# Nanobody variants against quinol monooxygenase YgiN

The surface that this nanobody covered on the bacterial quinol monooxygenase YgiN was mostly loop, with a helical stretch along one side. It mixed aromatic and aliphatic side chains with charged groups and exposed backbone. All structures and binding outcomes described here were computed, and none came from an assay.

Target sequence: MLDTLSPTTARPSRPLAVPPVATAVPGVIELRQYTLHPGRRDELITLFEREFIETQEAAGMHLLGQFRDLDDPDRFVWLRGFADMATRREALARFYQGQAWRANRDAANATMIDSDNVLLLQPAHPGPGLRVSAPPPAMDAAAPEQARVVICLHHFDAPVSQEWRDHFEQIQRPWLEEMQARVLGTLVSSTAPNDYAALPVREGEHVFACLLQFADEATHERCDRQLQAAWRIGAQPHRTELLRLAPTARSRMGRDPRPGGEA

Starting nanobody sequence: EVQLLESGGGEVQPGGSLRLSCAASGFWVYFVTMSWYRQAPGKQREWVSHIFLSGGTEYAESVKGRFTISRDNAKNTLYLQMSSLRAEDTAVYYCARIGRYRRTPSDVWGQGTLVTVKP

Structure prediction before any mutation:
Amino acid sequence: MLDTLSPTTARPSRPLAVPPVATAVPGVIELRQYTLHPGRRDELITLFEREFIETQEAAGMHLLGQFRDLDDPDRFVWLRGFADMATRREALARFYQGQAWRANRDAANATMIDSDNVLLLQPAHPGPGLRVSAPPPAMDAAAPEQARVVICLHHFDAPVSQEWRDHFEQIQRPWLEEMQARVLGTLVSSTAPNDYAALPVREGEHVFACLLQFADEATHERCDRQLQAAWRIGAQPHRTELLRLAPTARSRMGRDPRPGGEA
Amino acid sequence: EVQLLESGGGEVQPGGSLRLSCAASGFWVYFVTMSWYRQAPGKQREWVSHIFLSGGTEYAESVKGRFTISRDNAKNTLYLQMSSLRAEDTAVYYCARIGRYRRTPSDVWGQGTLVTVKP
Repeated sequence: MLDTLSPTTARPSRPLAVPPVATAVPGVIELRQYTLHPGRRDELITLFEREFIETQEAAGMHLLGQFRDLDDPDRFVWLRGFADMATRREALARFYQGQAWRANRDAANATMIDSDNVLLLQPAHPGPGLRVSAPPPAMDAAAPEQARVVICLHHFDAPVSQEWRDHFEQIQRPWLEEMQARVLGTLVSSTAPNDYAALPVREGEHVFACLLQFADEATHERCDRQLQAAWRIGAQPHRTELLRLAPTARSRMGRDPRPGGEA
Repeated sequence: EVQLLESGGGEVQPGGSLRLSCAASGFWVYFVTMSWYRQAPGKQREWVSHIFLSGGTEYAESVKGRFTISRDNAKNTLYLQMSSLRAEDTAVYYCARIGRYRRTPSDVWGQGTLVTVKP
């Protein structure tokens, strides 16, 4: 290349920029709960953490967190995110038509009774919906044995009101944080129709989700009764569901066991 | 669009056999629990069988040992093999995609296929 000269100053501006940690949080989040055949949860988690984290992210998804359900040994709970609904459709198509899924789908499905317990959610407020660390922990990471996450699901008969959302931020969040329950984020049901019909989701539900991190089991147990408190504002939830969770080794959510740390 | 199309119904003598088919489009049968239901004249629709993602199966007590649910993933088709048929098995049979946690109109039903077991 001595006969046609580009400028001789090679610019180091060519390294690919790594996206900043905690870049824009997805506008669409799936909360997924799988019911598994007895004794097969750890088999699925091992396969998932080996084959499905990087490959889903390469397809355009955000793998936000993976958890064992502490009340049901046969339930695996996880969250994935997408920038918006159109990105969701494209990313799902890329992953489920891709080699990683095709090579591993029979092994994954063999562990499952169902995988259609899915809530389609969005951030409850403008801006970041969830606090997660990036990148995912390494494949040989140890599970954080004492870390606890609770997803509190409030079910309403009508869309979650602005009054409830404001009350959460003004009253409930400070109260939770005084009890050392770190709020990782808040989500509400998406009103968007499911545009990827091959994978069903629960529709027509009105849910406010609050995701809480506790430093350890003892801190969680101290707060657990109070997490069921009924708040007397406007429209009341008709049911509150608590998912009591332990993060898996490669989960981005729930890994920092100390309040004030970045998780 | 998501669709289920049943076929294979007809008339049969007591003790006879039929195989029902359900062709699915718009989704893959191996991603969901698939089910068979039936509705006899004047009765409510009742569950018959389902097949899990794993291929594991469950049956209503009234059909255990006589009916077998299966699927062909390559053809995206669900089957119900019925044998030792009885008059009480006379019904319209529906295949369905109905999740345990869905309470929405996103459930999918076929239009049904009639099975008549002659007295």

Numbering is sequential along each chain and follows no antibody scheme. In the starting model, CDR1 lay between the target's helical residues Y96, W101 and R105 and its loop at A198 to P200. CDR2 met target H37 and the stretch from N109 to I113, while CDR3 reached T35, D114, N117, R202 and E203. Each variant made one substitution in the parent sequence, meaning the best design up to that point.

1. When the binder was given S54V, it was predicted to bind the target far worse. In CDR2, S54 had hydrogen-bonded to target H37 and rested against H37 and A110, while its backbone paired with those of N109 and M112. The valine variant could not be placed reliably on the target. Valine has no hydroxyl and branches close to the backbone, so it probably both removed a hydrogen bond and crowded a tight site. Serine was kept.

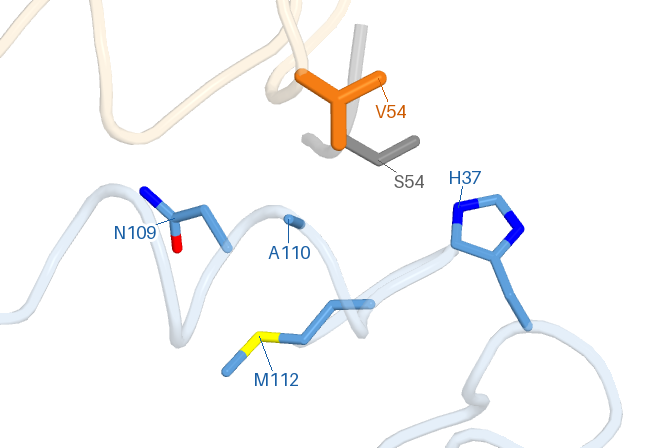
S54V beside target H37, N109, A110 and M112, with the old side chain gray, the new one orange and target residues blue. Here and below, any dashes link polar atoms that lie close in one sampled model; the text goes by what most predictions agree on, which may be fewer bonds.

2. With S54M, the complex was predicted to form far less readily. Again the model settled on no dependable arrangement. Methionine is flexible and unbranched, so branching alone could not explain both results. More likely the site needed a small residue able to hydrogen-bond to target H37, and the parent sequence stayed as it was.

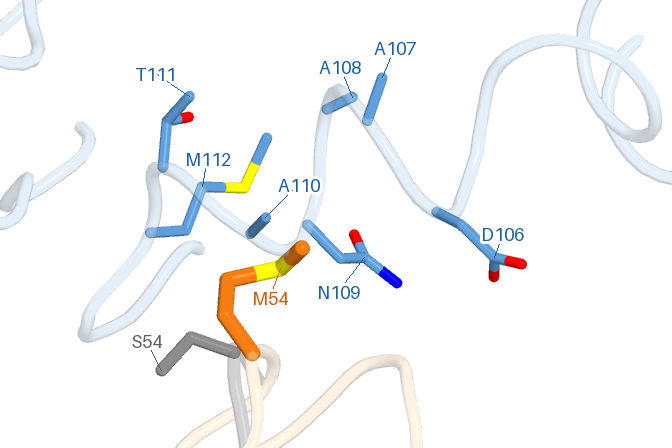
S54M laid onto the parent's pose, with target residues D106 through M112.

3. When F31I was made, predicted binding was poorer. The ring of F31 in CDR1 had nestled among target Y96, W101 and L199, with a backbone hydrogen bond to S115. The variant's placement was uncertain, so its contacts could not be read. Isoleucine is also hydrophobic, which suggested that this patch favored the breadth and flatness of a ring. Phenylalanine was retained.

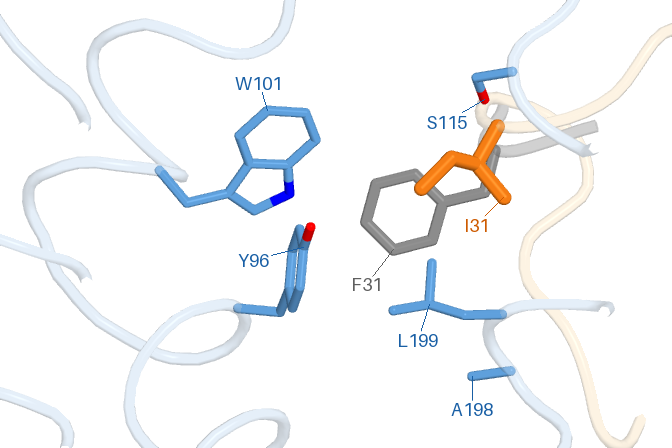
F31I with target Y96, W101, S115, A198 and L199.

4. Given L53I, the binder was expected to bind about as well as before. In CDR2, L53 had leaned on target N109 and M112, whereas isoleucine touched N109 and D114. The neighboring binder residue S54 also lost its backbone hydrogen bond to N109. An aliphatic side chain of the same size apparently fitted despite these shifts, but it offered no advantage and was not carried forward.

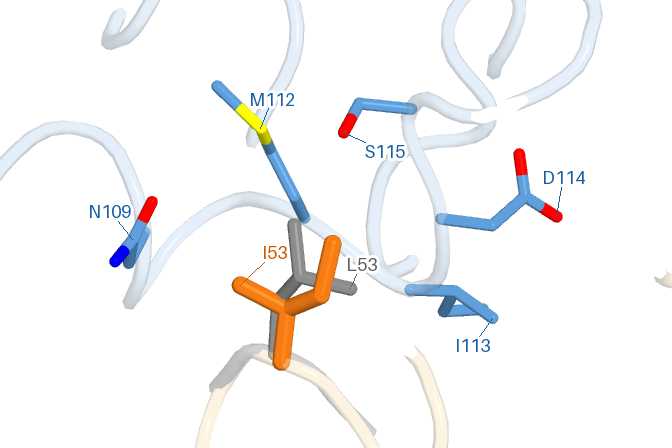
L53I with target N109 and M112 through S115.

5. After Y30D, the complex was predicted to form more readily. Y30 in CDR1 had lain against target R105 and hydrogen-bonded to it. Aspartate made a salt bridge with that arginine and preserved the backbone hydrogen bond to target N109. A carboxylate was presumably a better partner for the positively charged guanidinium group than a neutral phenol had been. This variant became the parent sequence.

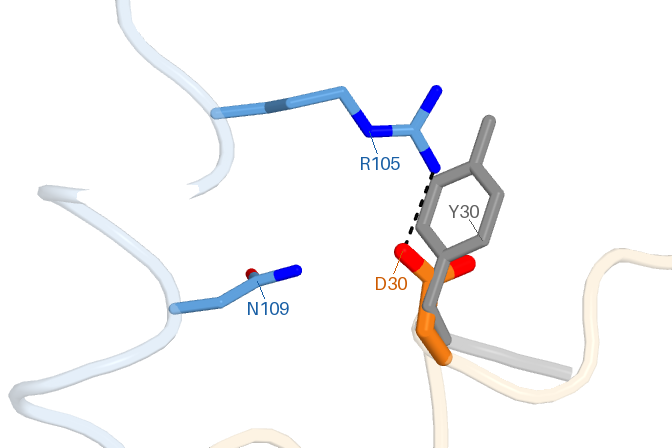
Y30D with target R105 and N109.

6. With G99H in place, computed binding was far better. The CDR3 glycine had only grazed target D116. Histidine hydrogen-bonded to the backbone of D116 and fitted against D116, P200, V201 and R202, probably filling empty space between two target loops. Elsewhere, binder D30 gained a hydrogen bond to target N109, and binder Y101 exchanged its hydrogen bond to N117 for bonds to T35 and D114. Binder R100 lost its packing against D114 but kept the salt bridge. These adjustments may also have contributed, and G99H joined Y30D in the parent sequence.

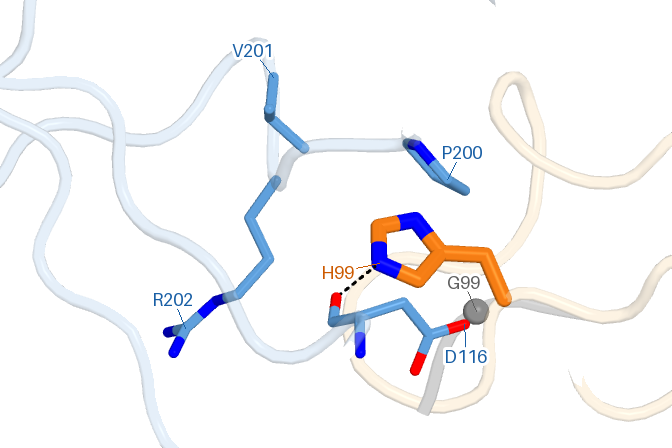
G99H with target D116, P200, V201 and R202.

7. When the binder was given R100F, it was predicted to bind worse. R100 in CDR3 had formed a salt bridge with target D114. Phenylalanine instead lay against I113 and D114 and made a backbone hydrogen bond to D116. Next to it, binder Y101 lost its hydrogen bonds to T35 and D114, along with its packing against D114. The new nonpolar contact apparently did not make up for leaving that aspartate without these polar partners, and arginine stayed.

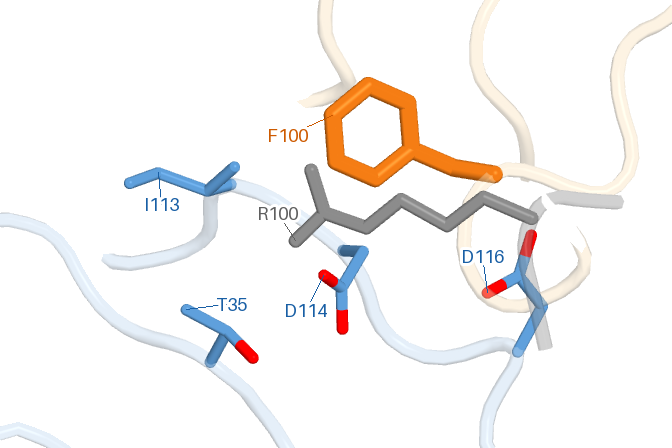
R100F with target T35, I113, D114 and D116.

8. With D30S, the complex was expected to form far less readily. Binder D30 had paired with target R105 and hydrogen-bonded to N109 through both side chain and backbone, although it sat near the like charge of D106. Serine made only glancing contact with N109. Binder V2 and R97 also lost their contacts with target A197. Being short and neutral, serine probably could not hold the arginine, and the parent sequence was unchanged.

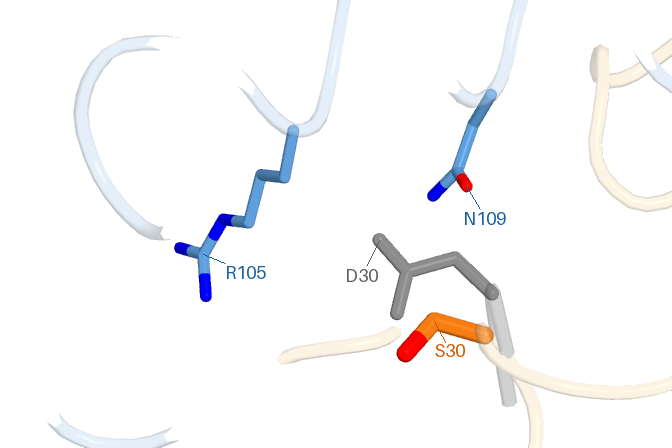
D30S with target R105 and N109.

9. When D30H was made, modelled binding was far poorer. Histidine rested against target R105 and kept the backbone hydrogen bond to N109, but the salt bridge and the side-chain bond to N109 were gone. So was the contact between binder V2 and target A197. Simply reaching the arginine seemed insufficient without a negative charge, and aspartate was retained.

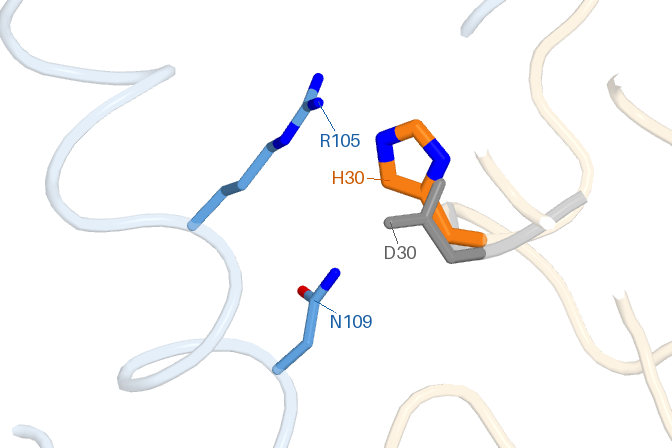
D30H with target R105 and N109.

10. Given L53Y, the binder was predicted to bind far worse. In the current parent, L53 was tucked against target N109, M112 and D114. No trustworthy model of the tyrosine complex emerged. Since isoleucine had been tolerated, a reasonable inference was that the long, rigid ring did not fit where CDR2 ran close to the target backbone. Leucine remained.

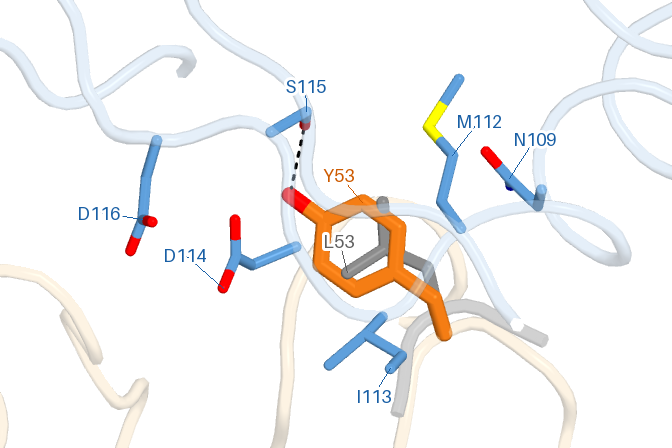
L53Y with target N109 and M112 through D116.

11. After D30L, the complex was predicted to form far less readily. Leucine resembles aspartate in shape but has neither its charge nor its hydrogen-bonding groups, and it merely brushed target R105 and N109. Binder L53 also came away from N109, and binder V2 and R97 lost their contacts with A197. This pointed to the carboxylate itself as the useful feature, and D30 was kept.

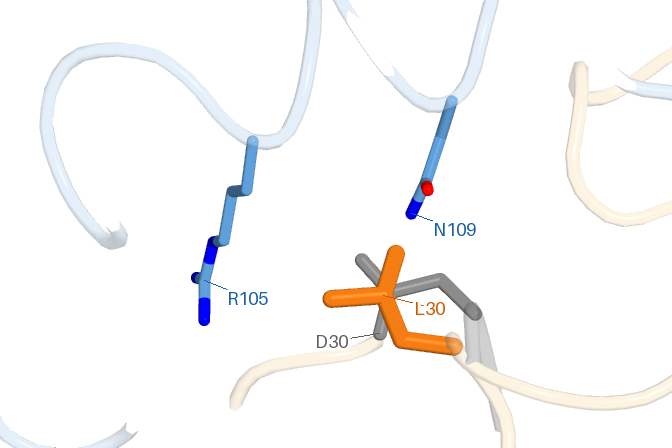
D30L with target R105 and N109.

12. When F52L was made, predicted binding was comparable. The CDR2 phenylalanine had sat against target I113, while leucine only skimmed H37 and I113. Binder S54 lost its backbone bond to M112, R97 its packing against P200, and Y101 its hydrogen bond to T35. The contacts did not explain why these losses cost so little. With no gain, the parent sequence kept F52.

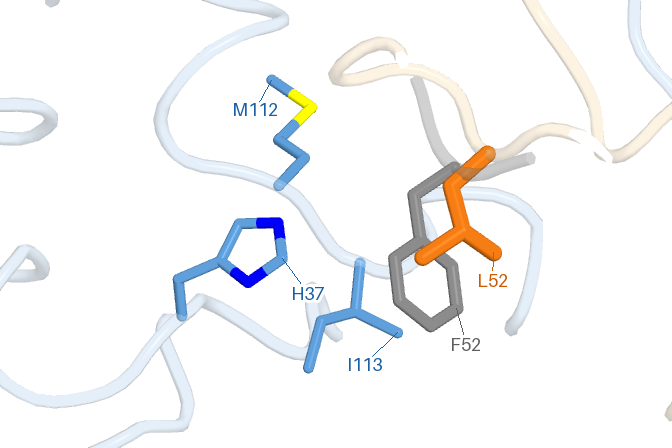
F52L with target H37, M112 and I113.

13. When the binder was given L53F, it was expected to bind far worse. The leucine had fitted against target N109, M112 and D114, but the phenylalanine variant could not be positioned with any certainty. Phenylalanine lacks tyrosine's hydroxyl yet fared similarly, so the ring's bulk or shape was the likelier problem in both. The substitution was dropped.

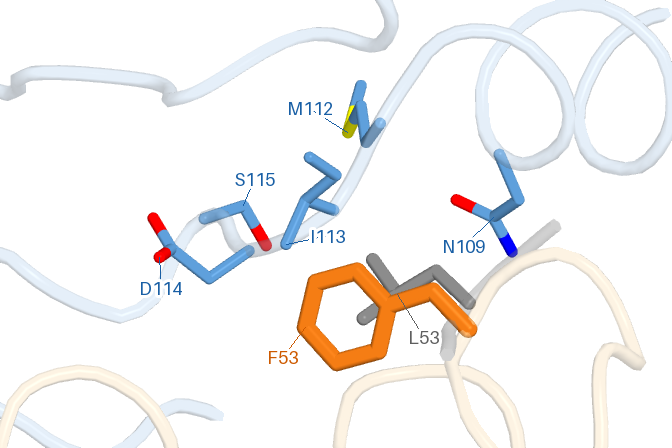
L53F with target N109 and M112 through S115.

14. With S54R, the complex was computed to form far less readily. Serine's hydrogen bond to target H37 and its close approach to N109, A110 and M112 gave way to a poorly defined complex. Branched, flexible and now charged replacements had all been unfavorable, consistent with little room for anything larger than serine. S54 stayed.

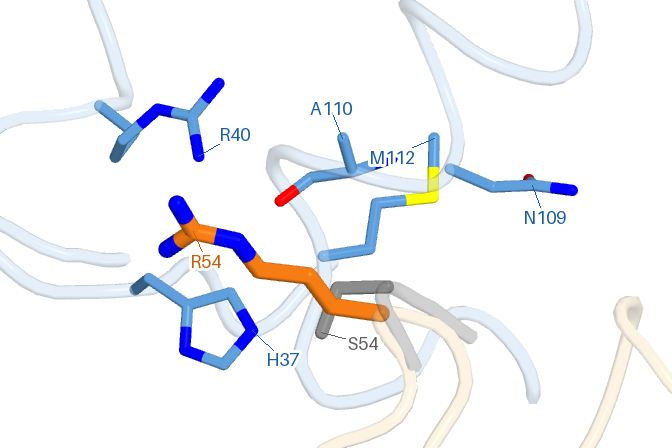
S54R with target H37, R40, N109, A110 and M112.

15. When D30W was made, predicted binding was far poorer. Tryptophan lay against target W101 and R105 and kept the backbone bond to N109, but gave up aspartate's salt bridge and side-chain hydrogen bond. Binder T104 gained a hydrogen bond to the backbone of target E203, while V2 and R97 lost their contacts with A197 and Y101 its bond to T35. Extra surface apparently could not replace charge pairing, so the parent sequence stood.

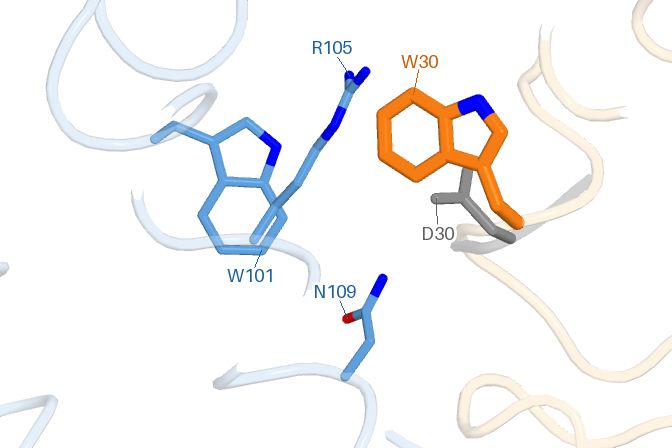
D30W with target W101, R105 and N109.

16. Given R102S, the binder was predicted to bind better. R102 in CDR3 had lain alongside target R202 and hydrogen-bonded to the backbone of E203. Serine kept a bond to that backbone without touching R202, and binder R103 gained a salt bridge with target D157. Removing a positive charge from beside another may have helped, as may the new salt bridge, but this variant could not separate the two effects. The substitution was carried forward.

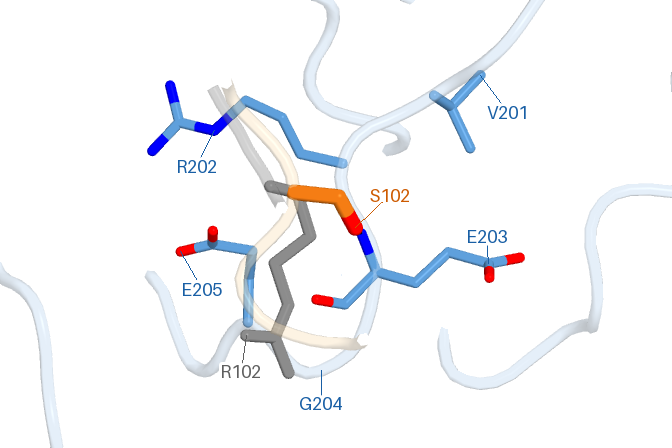
R102S with target residues V201 through E205.

The best design of the series carried Y30D, G99H and R102S. It was predicted to bind far better than the starting nanobody, and its interface was modelled with confidence.

Final sequence: EVQLLESGGGEVQPGGSLRLSCAASGFWVDFVTMSWYRQAPGKQREWVSHIFLSGGTEYAESVKGRFTISRDNAKNTLYLQMSSLRAEDTAVYYCARIHRYSRTPSDVWGQGTLVTVKP

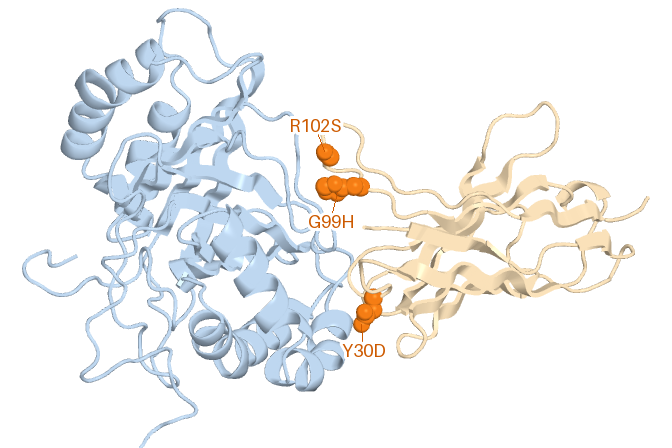
The whole final complex, with the target pale blue, the binder pale orange and the side chains from Y30D, G99H and R102S as orange spheres.

In CDR1, the predictions favored an aspartate at binder position 30, paired with target R105 and N109, and a phenylalanine at 31 among Y96, W101 and L199. In CDR2 they favored compact residues, with leucine or isoleucine at 53 and serine at 54 beside target H37, while position 52 accepted either phenylalanine or leucine. In CDR3 they favored a histidine at 99 bridging target D116 and the P200 to R202 loop, an arginine at 100 facing D114, and a small polar serine at 102, with binder R103 reaching D157.

On the same predictions, the things to avoid were neutral residues at 30, loss of the ring at 31, aromatic rings at 53 and larger side chains at 54. In CDR3, they argued against leaving glycine at 99, trading the charge at 100 for a hydrophobic ring, and placing an arginine at 102 against the target's own R202.